# A nanobody against a GIY-YIG nuclease family protein

The binder covered a surface of the target, a GIY-YIG nuclease family protein, made up of an acidic strand and its adjoining loop, the N-terminal segment, and a patch of aromatic and aliphatic side chains. All structures and binding effects described here were computed, and none was measured.

Target sequence: MNYNSQYYVYIMSNSYNTVLYIGFTNDLMRRVMEHHNGAIEGFSKKYHCHKLVYYEEYDMMVDAKKREKQLKEWNRAWKDELINKMNPTRKDLSENWDKEGFICDSY

Starting nanobody: QVQLVESGGALVQPGGSLRLSCAASGFTFGVHTIRWYRQAPGKEREWVAGISGVLGYTKYEDSVKGRFTISRDDARNTVYLQMNSLKPEDTAVYYCAKRRGLSSGSPYYYWGQGTQVTVSS

Computed backbone of the complex, before any changes:
């Protein structure tokens, strides 16, 4: 039993909260740093999506992938409602990780 | 500070039922997966069940499937483990746990103090 498996569906935005990028990863800290440094090619880099505004944890890759697909199909109003419930000020959630006691394995 | 506090452990007869609670604080509860583990005397701690945040997907260790139900109440920052059809083999200290790391395969967890469940006649 691989009880250490963890997968994330996450949402990045630009500084003005006008563009959203939805992604999937098994290493959220590294992926957020890659977005911040412009190392993710394509849409996120083009529109400067550097701010982590939302994420969800899953034990199973299939559940995370299903959720990622679902969120990508949602209209903007539904995504905004989801984000606003947990992060109404749209602050960068990665800025609070030290306060919440998170440890990054790659850090 | 991340804090997890288990409660509800008791002595019960075989075939009985028990509900454990895990009160959580110090983190964004609604988006994080919470897990139950147990440790029987002389054995290593073993995973029992998990529940994801948001959509509430559940997963169970094979020996407890159909008997145990994990659930969550995000308004109370609490996870529950409903244990039915209890067997002497379920005797253990039960812990709730939250992963510290944000990477798959990270071995680091926050643990509660544990609550003792004893199943005997």
């Amino acid at each position: 039993m691989n009880y250490n498996s963890q997968y994330y569906v996450y949402i990045m935005s630009n500084s003005y909260n006008t563009v959203l990028y939805i992604g999937f990863t098994n290493d959220l800290m590294r992926r957020v740093m890659e977005h911040h440094n412009g190392a993710i090619e394509g849409f996120s880099k083009k529109y400067h999506c550097h701010k982590l505004v939302y994420y969800e944890e899953y034990d199973m890759m299939v559940d995370a992938k299903k959720r990622e697909k679902q969120l990508k199909e949602w209209n903007r109003a539904w995504k905004d409602e989801l984000i606003n419930k947990m992060n109404p000020t749209r602050k960068d959630l990665s800025e609070n990780w030290d306060k919440e006691g998170f440890i990054c394995d790659s850090y | 500070q991340v804090q997890l506090v288990e409660s509800g452990g008791a002595l019960v007869q075989p075939g009985g039922s028990l509900r454990l609670s895990c009160a959580a604080s110090g983190f964004t509860f609604g988006v994080h997966t919470i897990r139950w583990y147990r440790q029987a005397p002389g054995k290593e701690r073993e995973w029992v069940a998990g529940i994801s945040g948001v959509l509430g997907y559940t997963k169970y260790e094979d020996s407890v499937k159909g008997r145990f139900t994990i659930s969550r109440d995000d308004a109370r920052n609490t996870v529950y483990l409903q244990m039915n059809s209890l067997k002497p083999e379920d005797t253990a200290v039960y812990y709730c746990a939250k992963r510290r790391g944000l990477s798959s395969g990270s071995p680091y967890y926050y643990w509660g103090q544990g609550t003792q469940v004893t199943v005997s006649s």

Residues were numbered sequentially along each chain, not by an antibody scheme. In the starting model, CDR1 and CDR2 lay along target Tyr55 to Asp63, while CDR3 reached target Gln6, Tyr8 and Asp27. Each variant was compared with the parent, the best design at that point.

## CDR3 at the target's N-terminus

G105D replaced a glycine whose backbone hydrogen-bonded to that of target Asn4. No net effect on binding was predicted, and the parent was kept. Asp105 lost that bond and sat near the like-charged target Asp27, but binder Tyr37 gained a hydrogen bond to target Asn4, which may have compensated.

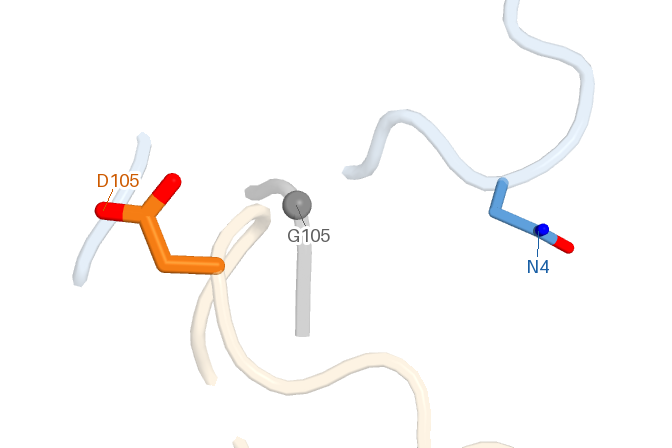
G105D beside target Asn4, with the old residue in gray, the new one in orange and the target in blue. The close-ups each come from a single predicted structure, whose polar contacts are dashed; a bond that most other predictions lack is treated as absent in the text.

## CDR1 and CDR2 along the acidic strand

T33A trimmed a threonine that bonded to target Glu57 through its backbone. The variant showed essentially unchanged predicted binding and was set aside. Alanine kept the bond and rested against the same glutamate, suggesting that the threonine hydroxyl was dispensable.

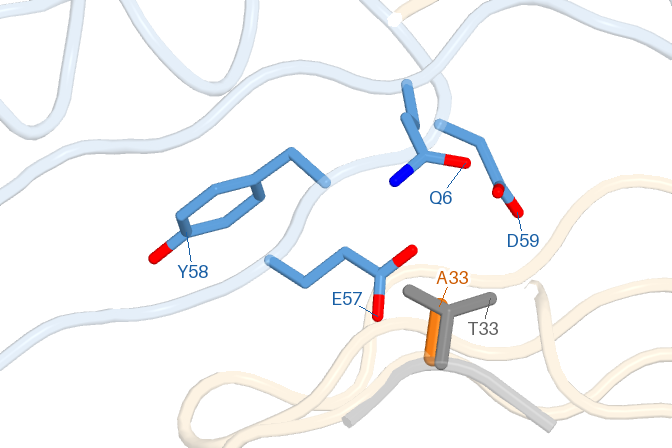
T33A with target Gln6, Glu57, Tyr58 and Asp59.

V54P changed a valine that lay against target Glu56. Grafting it onto the parent improved the modelled grip, and it was carried forward. Proline kept the contact, and three hydrogen bonds to the target backbone appeared: binder Arg35 to target Ser5, binder Ser52 to target Asp59, and binder Gly53 to target Glu57. Proline restricts backbone rotation, so it probably held CDR2 in a shape that matched the strand.

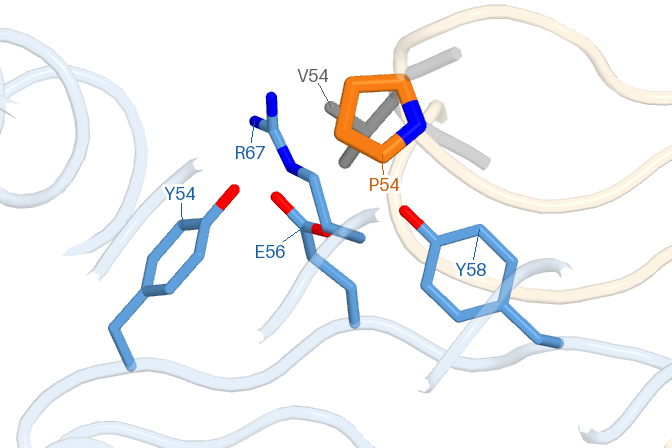
V54P with target Tyr54, Glu56, Tyr58 and Arg67.

T33Q lengthened the threonine bonded to target Glu57. Predicted binding was impaired, and the mutation was dropped. Glutamine reached target Asp59 with a hydrogen bond, while binder Arg35 lost its bond to target Gln6. The longer side chain may have disturbed its neighbours more than new CDR3 bonds could offset.

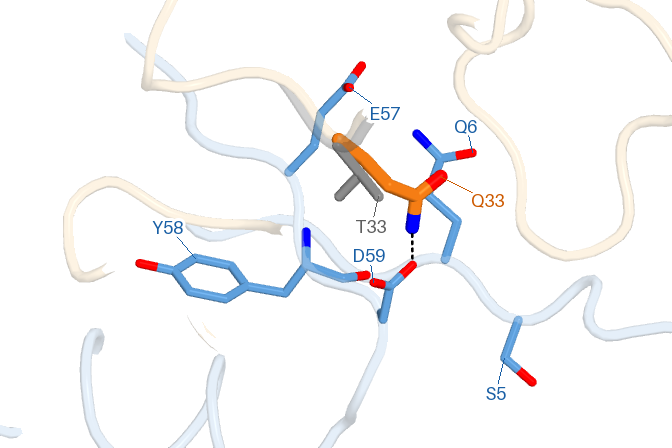
T33Q with target Gln6, Glu57 and Asp59.

S52R replaced a serine that touched target Tyr58 and bonded to the backbone of target Asp59. The variant showed far poorer predicted binding and was discarded. It could not be placed reliably on the target. A positive charge might seem suited to this acidic surface, but arginine probably lacked room.

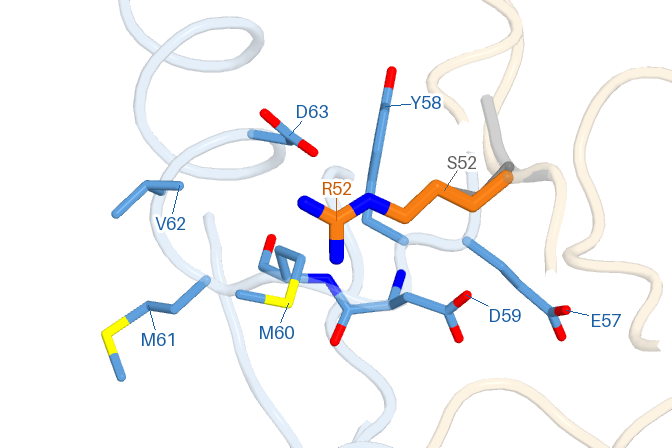
S52R laid onto the parent's pose, with target Glu57 through Asp63.

## CDR3 at the target's C-terminal loop

R100Q removed the charge from a residue lying against target Ile103. The computed grip stayed about the same, and the parent was retained. Glutamine found no stable partner and the binder shifted, with its Leu102 gaining contact with target Tyr55 as several contacts with the target's N-terminal segment lapsed. The arginine therefore seemed inessential.

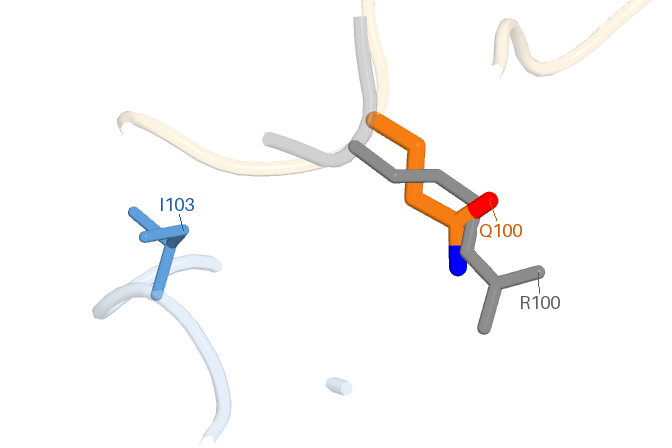
R100Q beside target Ile103.

## CDR1 and CDR2 around target Tyr58

P54A exchanged the proline on target Glu56 for alanine. A loss in predicted binding followed, so proline stayed. Alanine still touched the glutamate, but the three hydrogen bonds that had arrived with proline disappeared. This supported the inference that loop shape mattered more here than the direct contact.

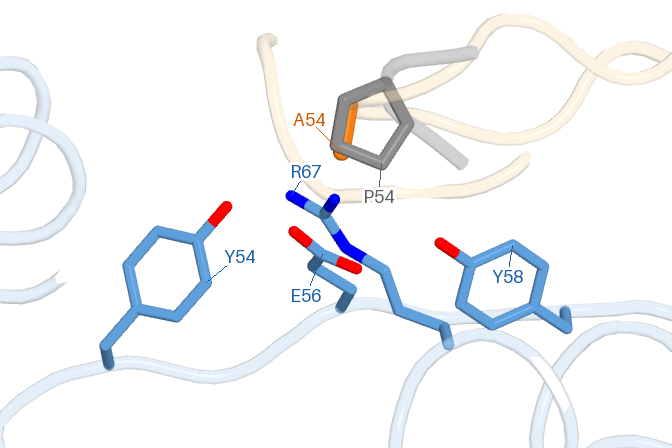
P54A with target Tyr54, Glu56, Tyr58 and Arg67.

S52E put an acid in place of the serine at target Tyr58 and Asp59. The variant showed poorer modelled binding and was not kept. Glutamate preserved the serine's contacts but brought its charge close to target Asp59 and Asp63. Repulsion and added bulk likely outweighed a new salt bridge between binder Lys59 and target Asp63.

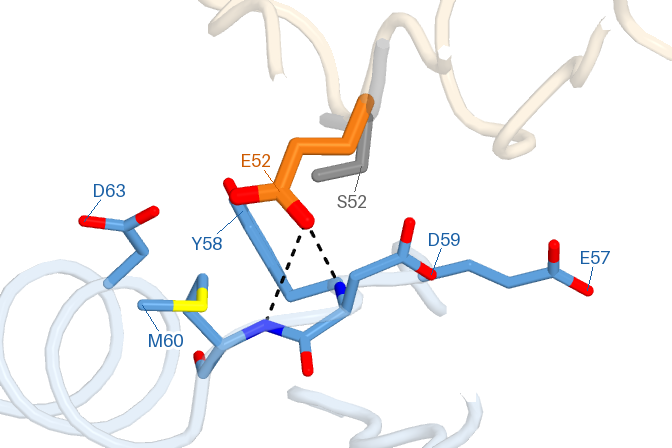
S52E with target Tyr58, Asp59 and Asp63.

T33D introduced an acid where threonine bonded to target Glu57. It greatly loosened the predicted grip and was rejected. No dependable pose emerged, but a carboxylate near target Glu57 and Asp59 would plausibly be repelled where neutral alanine had been tolerated.

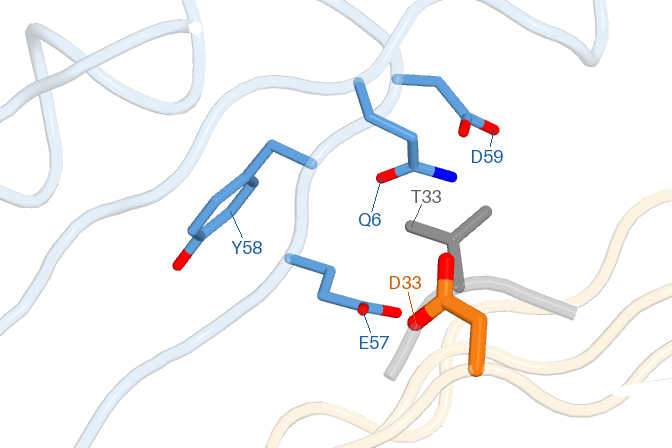
T33D with target Gln6, Glu57, Tyr58 and Asp59.

L55T changed a leucine that only grazed target Gln70. Severe impairment of binding was predicted, and leucine stayed. The variant had no trustworthy pose, and the leucine's sparse contact did not explain so large an effect.

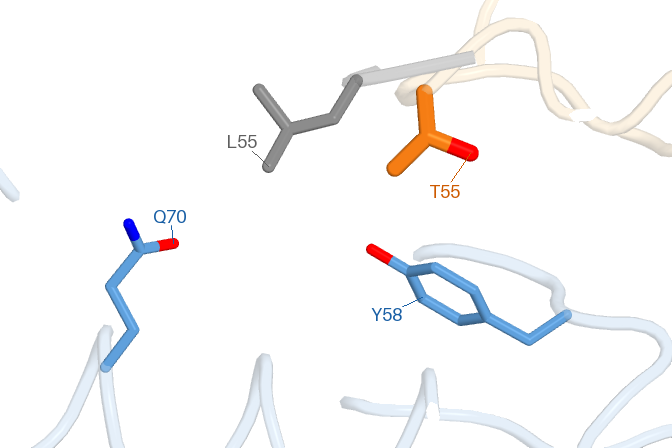
L55T with target Tyr58 and Gln70.

S52H placed a ring where serine met target Tyr58 and Asp59. The variant showed much poorer computed binding and was discarded. Its position on the target was uncertain. With basic, acidic and aromatic replacements all disfavoured, size seemed the likeliest shared cause.

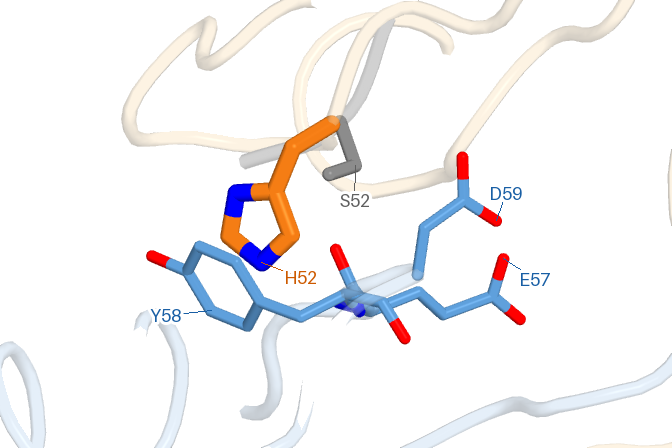
S52H laid onto the parent's pose, with target Glu57, Tyr58 and Asp59.

Y57P replaced a tyrosine resting on target Tyr58 and Asp63. The mutation tightened the predicted grip, and this variant became the parent. Proline touched the same two residues, so the contacts did not explain the gain. Removing a bulky ring may have eased the fit.

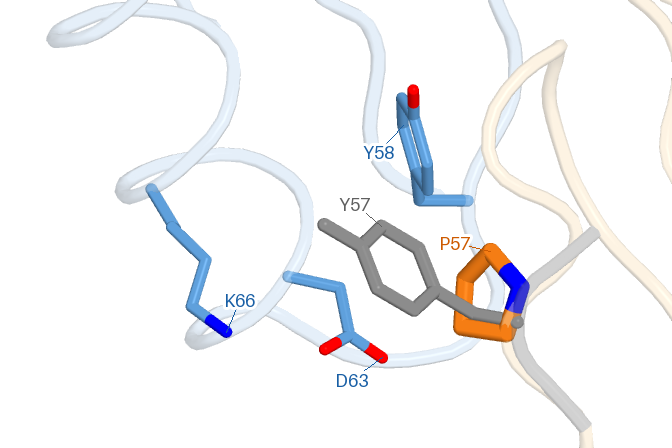
Y57P with target Tyr58, Asp63 and Lys66.

## Around target Tyr55

G101I added a branched side chain where glycine had brushed target Tyr8. No net change in predicted binding followed, and glycine was kept. Isoleucine nestled against target Tyr8, Leu28 and Tyr55, but binder Leu102 lost its backbone bond to target Leu28 and its contact with target Trp97. The two neighbours apparently competed for one hydrophobic patch.

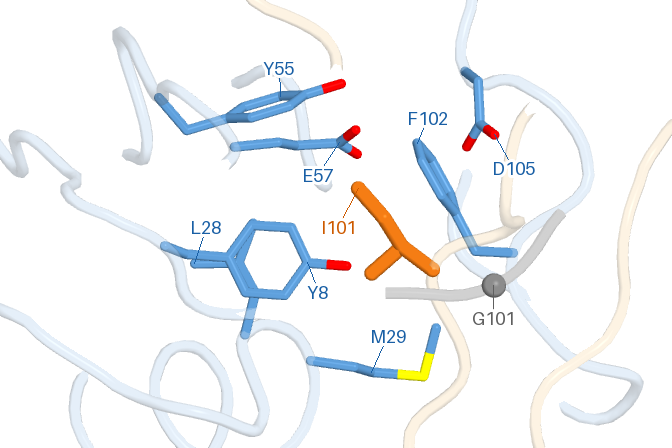
G101I with target Tyr8, Leu28 and Tyr55.

H32S shrank a histidine that hydrogen-bonded to target Tyr55 and lay against it and target Glu57. The variant showed better predicted binding and became the parent. Serine itself hardly reached the glutamate, but binder Lys98 formed a salt bridge with it. Binder Thr33 also bonded to the backbone of target Tyr58, and binder Tyr37 to target Asn4. The smaller residue probably let its neighbours approach more closely.

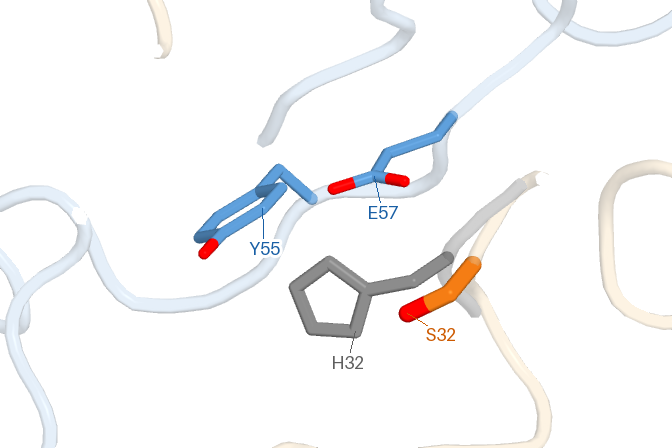
H32S with target Tyr55 and Glu57.

## CDR3 at target Asp27

S104T added a methyl group to a serine that bonded to target Asp27 through both side chain and backbone. It left the modelled grip about the same and was not adopted. Threonine bonded instead to the backbones of target Gln6 and Asn26, in what looked like an even exchange.

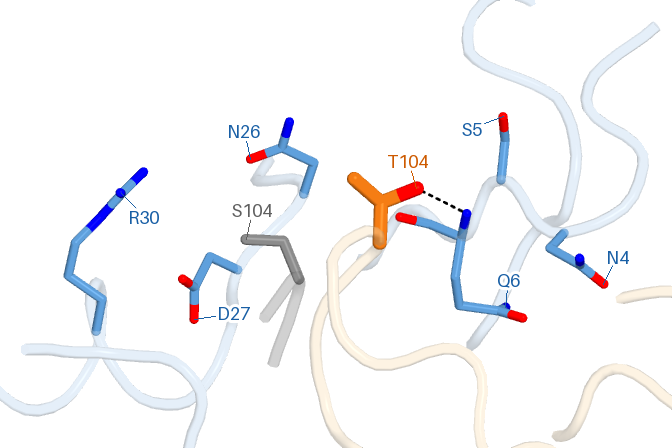
S104T with target Gln6, Asn26 and Asp27.

## The two ends of the acidic strand

V31T altered a valine that touched target Tyr54 and Glu56 and paired backbones with target Glu57. The predicted effect on binding was neutral, and valine stayed. Threonine reproduced all these contacts, suggesting that shape and backbone pairing counted for more than polarity.

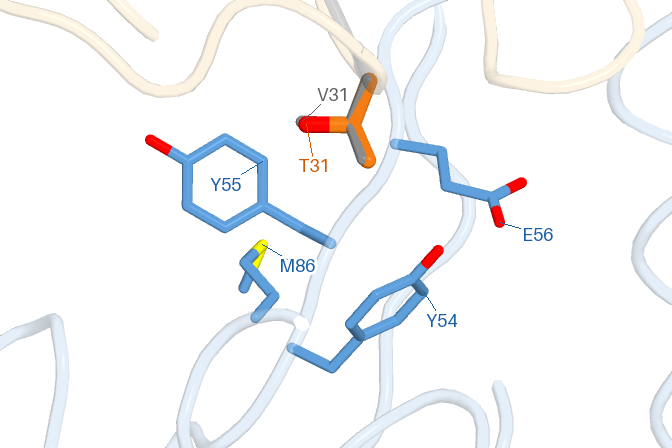
V31T with target Tyr54, Tyr55, Glu56 and Met86.

P57N replaced the proline against target Tyr58 and Asp63. The variant showed much the same computed binding, and the parent stood. Asparagine kept only the aspartate contact, while binder Tyr37 picked up target Met1. The earlier gain at this position thus probably owed more to losing tyrosine than to proline's rigidity.

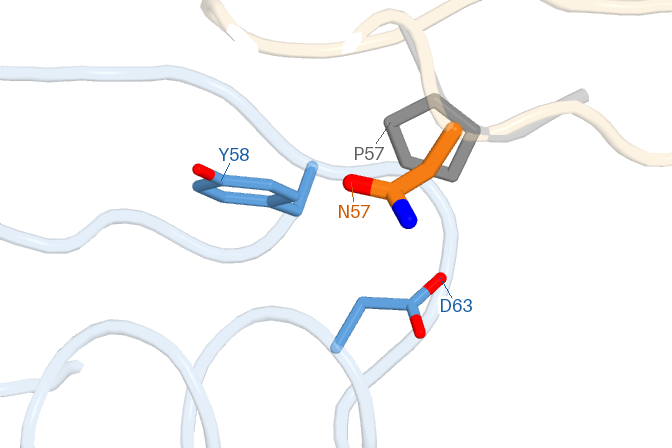
P57N with target Tyr58 and Asp63.

## The whole interface

The best design carried V54P, Y57P and H32S. Its predicted binding was far better than that of the starting nanobody, although its interface was modelled with only moderate confidence.

Final nanobody: QVQLVESGGALVQPGGSLRLSCAASGFTFGVSTIRWYRQAPGKEREWVAGISGPLGPTKYEDSVKGRFTISRDDARNTVYLQMNSLKPEDTAVYYCAKRRGLSSGSPYYYWGQGTQVTVSS

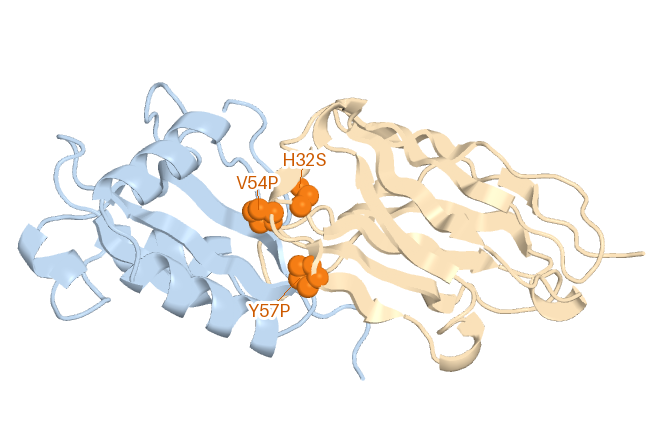
The final complex, with the target in pale blue, the binder in pale orange and the side chains that differ from the start as orange spheres.

The predictions favoured a binder that hydrogen-bonded closely along target Glu57 to Asp59 through its residues 31, 33, 52 and 53, with binder Lys98 supplying a countercharge. In the final model, binder Arg35 and Arg99 held the target's N-terminal segment, binder Ser103 and Ser104 bonded to target Asp27, and binder Leu102 covered target Tyr8, Leu28, Tyr55 and Trp97. Of those last five binder positions, only 104 was varied.

On the binder, the preferred residues were serine at 32 and 52, a small neutral side chain at 33, proline at 54, leucine at 55, and proline or asparagine at 57. Positions 31, 100, 101, 104 and 105 each tolerated one substitution without gain. The predictions argued against bulk at 33 or 52, acids facing the target's acidic stretch, and threonine at 55. Each predicted gain came from a compact residue that added no target partner of its own and seemed instead to help the loops fit.